Replacements in a minibinder against a DUF4351 domain-containing protein

Our target is a DUF4351 domain-containing protein from Syntrophobacteraceae bacterium CG2_30_61_12, or possibly one domain of it.

Target sequence: MPTIAEVLQQEARQQGLQQGLQQGLQQGLVQQARENVLDVLKARFGEVPQALVERVNAVADLASLKVLHRRAIIAESPAAFEQTLELPLD

Starting minibinder: MSPEEALREIRARLERLAEKGKKSREFRGAVEYLTRQLALAESGEKPASANFIENALDAVDFLEDEAARRS

Co-folded model of the target and the binder:
């Protein structure tokens, strides 16, 4: 029969593993969302300036990236998209 | 819904947006972009992945909302 200390240690280990998995999944979703935005810009306009790539890759919030995805779909140009980055993201 | 059913739904909605949506250059350009991406998926040149379908449905939802909004 495990001791109380052994049970608490196992629970902490399982919680750490579960937290790490959720953080990894969250980071994967954020990275996919960044790529979705950049893929729209590349498909619509060809090469995307590296400075703009870096600005999109600096966004860590999934909701913000979904807003940027919609802006990329309706933008007239990479410059027009970049100008929208100065606006508040919902 | 199957990927084939999703593509048919997206196409029908894009056709409606092309006919009855806003006439602005930005709106028409967005519809044209999505229509080209859909054609690539239908031909097999682009995978009709869950990611593509989810993004396309979200984009169509967005454009339908834009079409209902006063310009």
């Amino acid at each position: 029969m495990p001791t109380i200390a052994e049970v608490l240690q196992q629970e902490a280990r399982q919680q750490g593993l579960q937290q790490g998995l959720q953080q990894g999944l969250q980071q994967g979703l954020v990275q996919q969302a960044r790529e979705n935005v950049l893929d729209v810009l590349k498909a619509r306009f060809g090469e995307v300036p590296q400075a703009l790539v870096e600005r999109v890759n600096a966004v860590a919030d999934l909701a913000s990236l979904k807003v940027l995805h919609r802006r990329a779909i309706i933008a007239e140009s990479p410059a027009a998209f970049e100008q929208t980055l100065e606006l508040p993201l919902d | 819904m199957s990927p084939e059913e999703a593509l048919r739904e997206i196409r029908a909605r894009l056709e409606r947006l092309a006919e009855k949506g806003k006439k602005s250059r930005e709106f028409r350009g967005a519809v044209e972009y999505l229509t080209r991406q859909l054609a690539l998926a239908e031909s097999g040149e682009k995978p009709a992945s869950a990611n593509f379908i989810e993004n396309a449905l979200d984009a169509v939802d967005f454009l339908e909302d834009e079409a209902a909004r006063r310009s």

Every structure and effect described here comes from a computer's prediction of the interface, not from a measurement.

We begin with A30L, in the binder's second helix, where the alanine rests against the target's I73. Predicted affinity falls sharply, so the starting design remains the parent, the one we build on. The variant has no reliable placement on the target, which suggests that there is too little room here for a leucine.

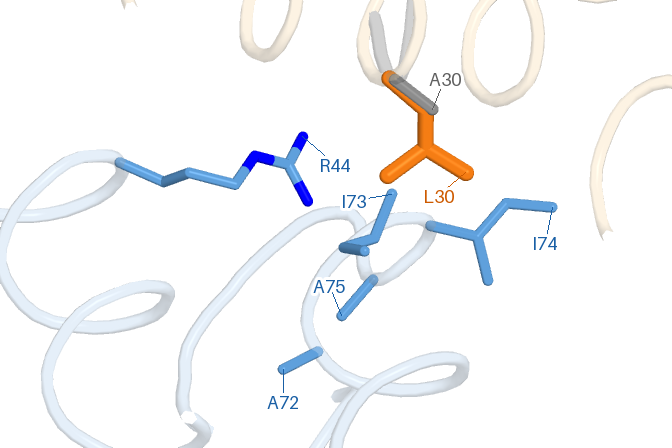
A30L laid onto the parent's pose near target R44, I73 and I74, with the old side chain gray, the new one orange and target residues blue. Throughout, dashed lines are the polar contacts of just the one model drawn; the text goes by what most predictions agree on, which may be fewer bonds.

Next comes E45K, which reverses the charge of a binder loop residue with no lasting target contact. Computed binding goes down, and we keep the glutamate. The lysine finds no partner either, while binder Y33 and A59 gain packing against target I73. These contacts don't explain the loss.

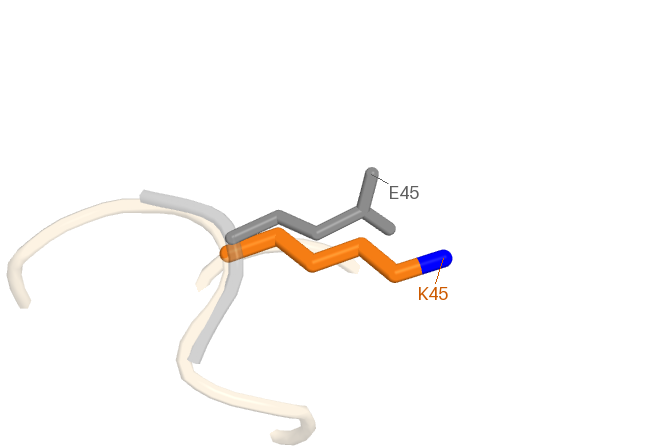
E45K, with no target residue close enough to draw.

Back in the second helix, E26D shortens a glutamate that lies against the target's E76, despite their shared negative charge. The replacement is computed to be strongly unfavorable and is dropped. No trustworthy pose emerges. Since aspartate keeps the charge, the likely problem is its shorter reach or its poorer fit in a helix.

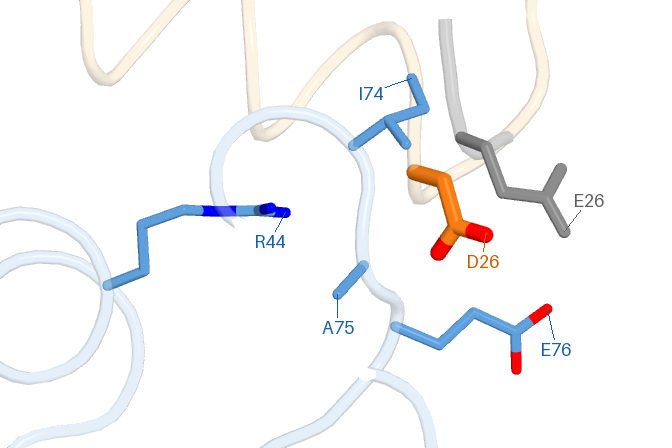
E26D with target R44, I74, A75 and E76.

Now take three replacements together: F27V, A30G and D65T. In the binder's second helix, F27 grazes target I74 and A30 sits against target I73; D65, in the third helix, has no steady partner. Predicted binding is stronger, and this becomes the parent.

Binder V27 and T65 make no lasting contact, and G30 just brushes target R44 and I73. Elsewhere, binder L63 now packs against target I73, while binder E26 loses its packing on target E76. Glycine may let the helix settle closer, which would fit the trouble with leucine there, but we can't credit any one of the three replacements.

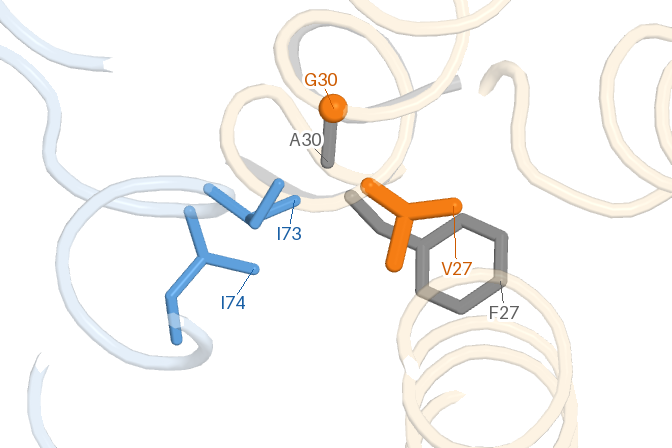
A30G and F27V with target I73 and I74.

On this new parent, K22G removes a lysine side chain from a binder loop, where it has no steady contact with the target. Predicted affinity rises, so K22G joins the parent. The glycine makes no contact of its own, but binder E26 again lies against target E76. Glycine allows backbone angles that other residues resist, so the loop may position the second helix more comfortably.

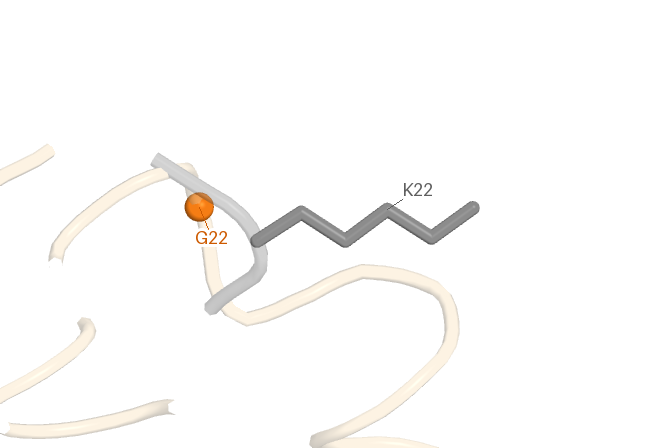
K22G, with the old binder laid onto the new pose and no target residue in range.

The next design combines R8A in the binder's first helix with A67V and A68V in its third. None of the old residues engages the target. Computed binding is essentially unchanged, and the parent stays. The new residues don't engage it either, which probably explains the indifference.

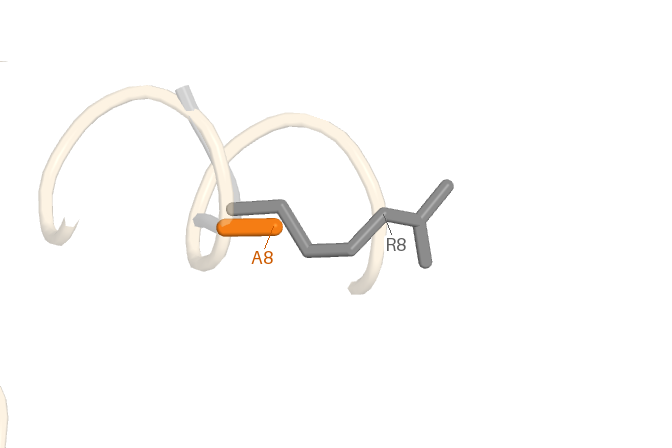
R8A, with no target residue near enough to show.

Consider E26D, G30N and F62L together. Binder E26 leans on target I74 and E76, G30 brushes target R44 and I73, and F62, in the third helix, covers target R70 and I74. Predicted binding is far weaker, and we discard the set. The binder can't be placed with confidence. E26D was damaging alone in the starting design and could be enough here, so we learn little about the other two.

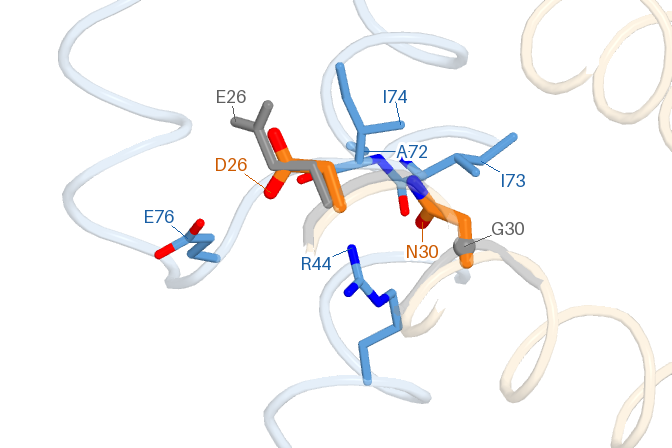
E26D and G30N laid onto the parent's pose, near target R44, I73, I74 and E76.

L38V trims a leucine in the binder's second helix that has no regular target contact. Predicted affinity holds level, so the leucine stays. Valine also stays clear of the target. Binder N55 forms a hydrogen bond to target N36, as it did in the starting design, and binder Y33 loses its packing on target I73. These shifts may be minor, or they may cancel.

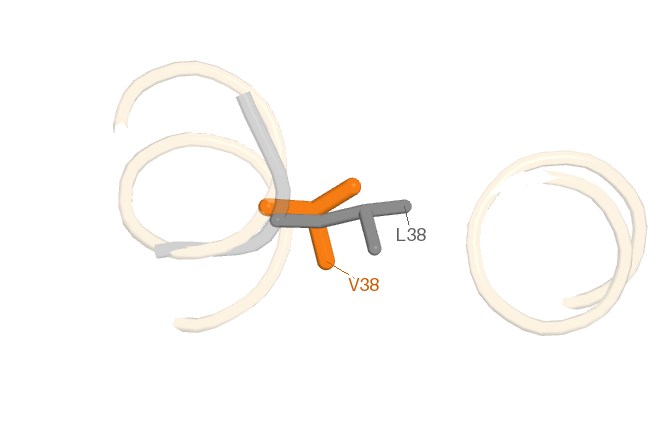
L38V, with no target residue within drawing distance.

With A59Y, an aromatic ring replaces a third-helix alanine that only skims target I73. This is predicted to diminish binding greatly, and we keep alanine. There is no dependable pose to inspect, but tyrosine is plausibly too bulky for the gap between this helix and the target.

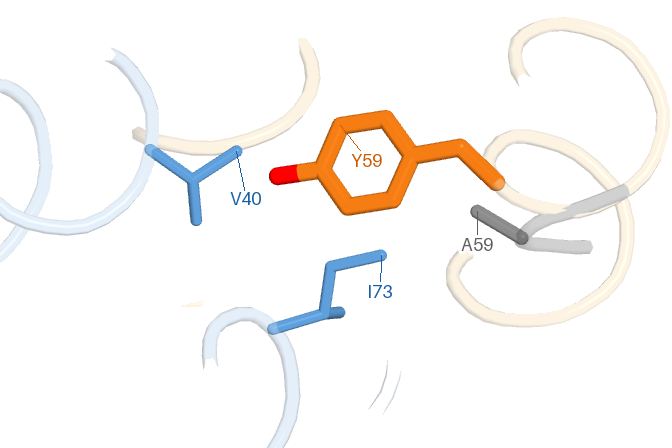
A59Y with target V40 and I73.

We return to binder E26, which lies against target I74 and E76, and try E26L. Computed binding goes down steeply, so the glutamate remains. The complex is too uncertain for us to read contacts. You might expect that removing a negative charge beside another would help, yet leucine fares badly, as aspartate did. The position seems to need glutamate's combination of length and a polar tip.

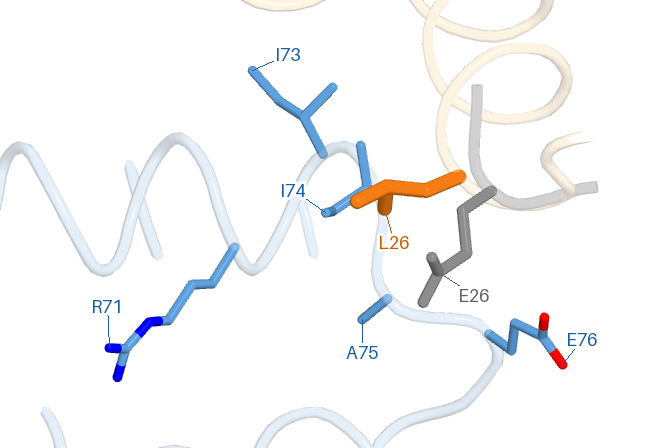
E26L laid onto the parent's pose, near target I73, I74 and E76.

Now M1P changes the binder's first residue, while L57F and A67V change its third helix. None of these positions is in steady touch with the target. The set is computed to be neutral and isn't carried forward. The new side chains remain outside the interface, presumably why they matter little. Again binder N55 gains its hydrogen bond to target N36, and binder Y33 comes off target I73.

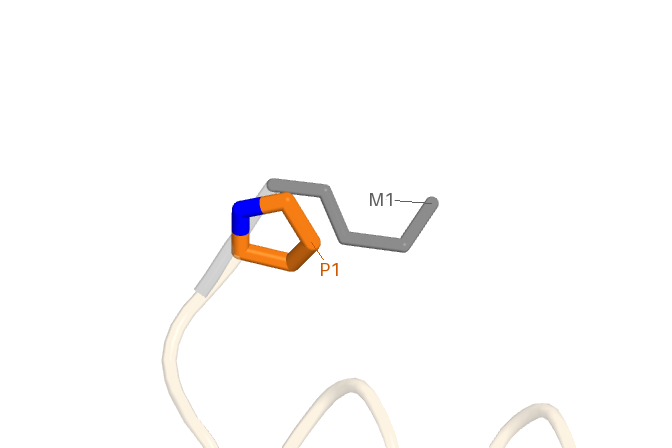
M1P, with no target residue close enough to appear.

E26K, G29D and Y33W all fall in the binder's second helix. E26 meets target I74 and E76, G29 lightly touches target R44 and I73, and Y33 spreads across target V40, A43, R44 and I73. Predicted affinity falls a long way, and the parent stands. No convincing pose remains, even though both new charges look complementary to nearby target residues. Losing the glutamate or crowding the helix face could be responsible; this design can't separate them.

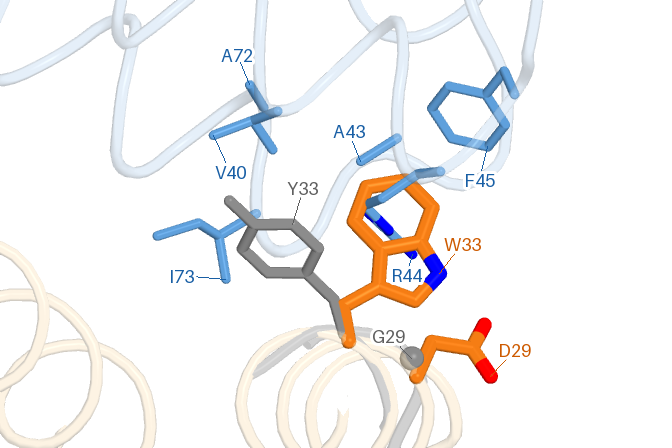
Y33W and G29D laid onto the parent's pose, near target V40, A43, R44 and I73.

Next are R16A and E19A, at first-helix positions without target partners, and Q37E, at a second-helix glutamine that grazes target A43. Predicted binding is about the same, and we keep none of them. The alanines make no contact, binder E37 still grazes target A43, and binder N55 hydrogen-bonds to target N36. So light a touch at position 37 apparently tolerates a charge.

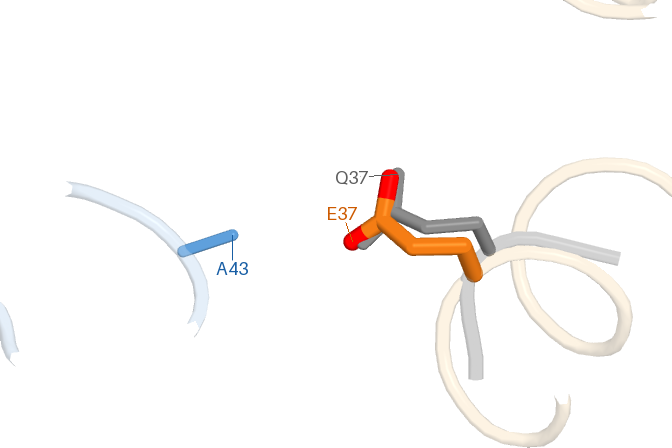
Q37E with target A43.

E4A removes a charge early in the binder's first helix, where the glutamate has no steady target contact. Computed binding hardly moves, leaving the parent as it is. Alanine makes no contact either, so this position probably contributes little to recognition.

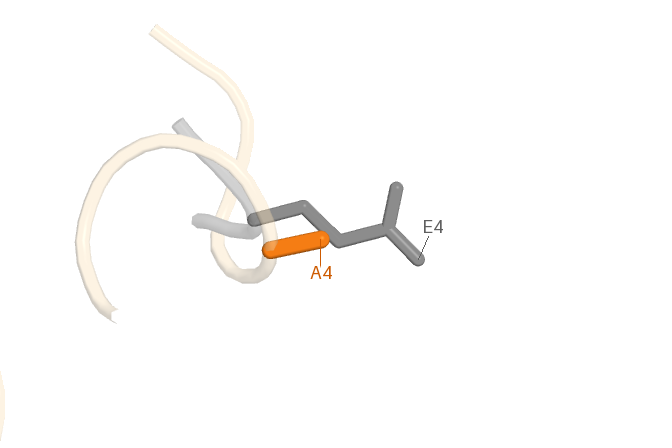
E4A, with no target residue in drawing range.

S24E adds a charge at a binder loop serine that doesn't engage the target. Predicted affinity stays put, and so does the serine. The glutamate finds no partner, though binder N55 again bonds to target N36. That hydrogen bond keeps appearing without a benefit, which suggests it adds little.

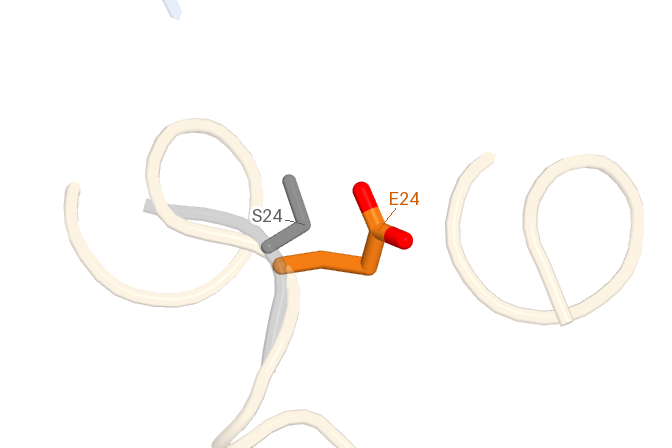
S24E, with no target residue near enough to draw.

Now we combine G30A, F62Y and R69A. Binder G30 skims target R44 and I73, binder F62 lies on target R70 and I74, and binder R69, late in the third helix, has no steady contact. The combination is computed to be highly unfavorable and is set aside. It yields no reliable pose. Alanine at position 30 was compatible with docking in the starting design, so tyrosine's added hydroxyl is a suspect, but nothing here isolates it.

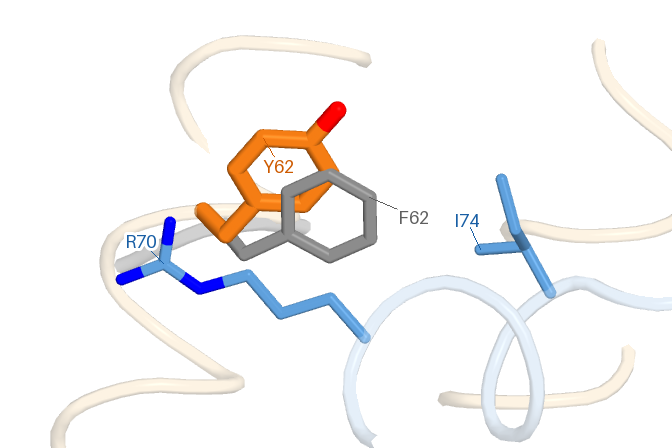
F62Y laid onto the parent's pose, with target R70 and I74.

N55S, A59L and F62E run along the binder's third helix. In the parent, N55 rests on target H69, A59 just reaches target I73, and F62 covers target R70 and I74. Predicted binding is weaker, so we stay with the parent.

Binder S55 now only grazes target H69, while binder L59 packs against target H69, R70 and I73. Binder E62 lies against target R70, I73 and I74 and forms a salt bridge with that arginine. Binder E66 gains packing on target I74, but binder N51 loses its hydrogen bond to target N36. Perhaps the new contacts can't repay the loss of that bond and the aromatic ring, or the cost of putting a charge beside isoleucines.

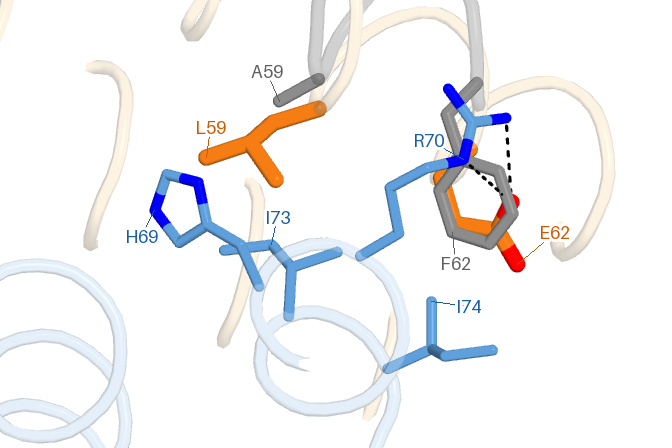
F62E and A59L with target H69, R70, I73 and I74.

Another design brings G30M, N55K and F62T. The binder's glycine brushes target R44 and I73, its asparagine meets target H69, and its phenylalanine sits on target R70 and I74. Together they are predicted to diminish binding severely, and none is kept. The binder's placement becomes uncertain. Methionine may crowd position 30, as leucine seemed to, though either of the other replacements could contribute.

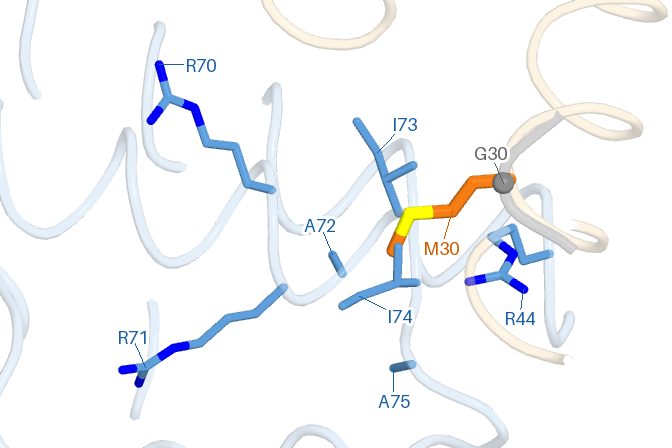
G30M laid onto the parent's pose, near target R44, R70, I73 and I74.

F52L replaces a phenylalanine in the binder's third helix that has no lasting target contact. Computed binding shows no real change, and the parent is retained. Leucine likewise stays out of the interface, and binder N55 bonds to target N36. This ring appears dispensable.

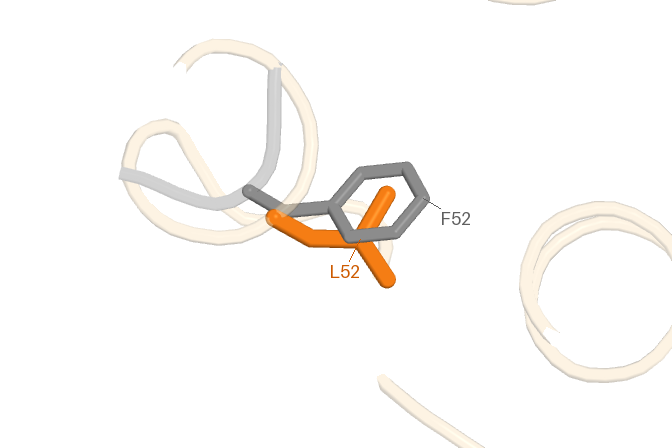
F52L, with no target residue close enough to show.

The best design overall therefore carries K22G, F27V, A30G and D65T. Its predicted binding is far stronger than the starting design's, and its interface is modelled with confidence.

Final sequence: MSPEEALREIRARLERLAEKGGKSREVRGGVEYLTRQLALAESGEKPASANFIENALDAVDFLETEAARRS

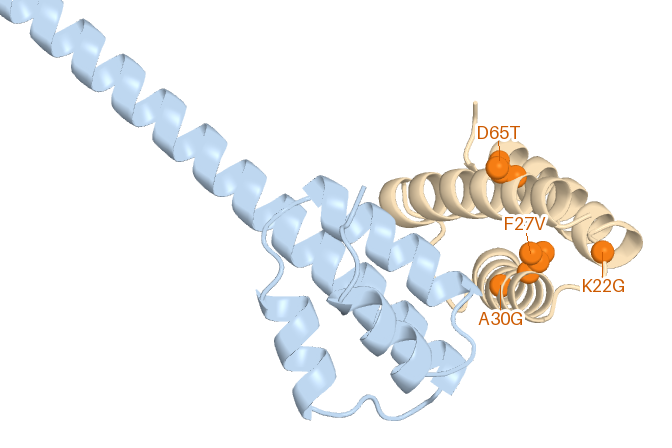
The whole final complex, with the target pale blue, the binder pale orange and side chains that differ from the start as orange spheres.

So what does this target want? The predictions favor a binder whose second and third helices cover the hydrophobic patch around target I73 and I74. Binder Y33 lays an aromatic ring across target V40, A43, R44 and I73, binder F62 lays another on target R70 and I74, and binder L63 adds aliphatic packing on target I73. Polar residues complete the site. Binder D58 makes a salt bridge with target R70, binder N51 meets target Q32 and hydrogen-bonds to target N36, and binder N55 rests on target H69.

On the binder, the predictions also favor glutamate at position 26, despite the like charge nearby, glycine in the loop at 22, and small residues at 30 and 59. They argue against bulk at those two positions, aspartate or leucine at 26, and lysine at 45. Every design that replaces F62 has weaker predicted binding, though always alongside other replacements, so keeping that ring is the cautious choice.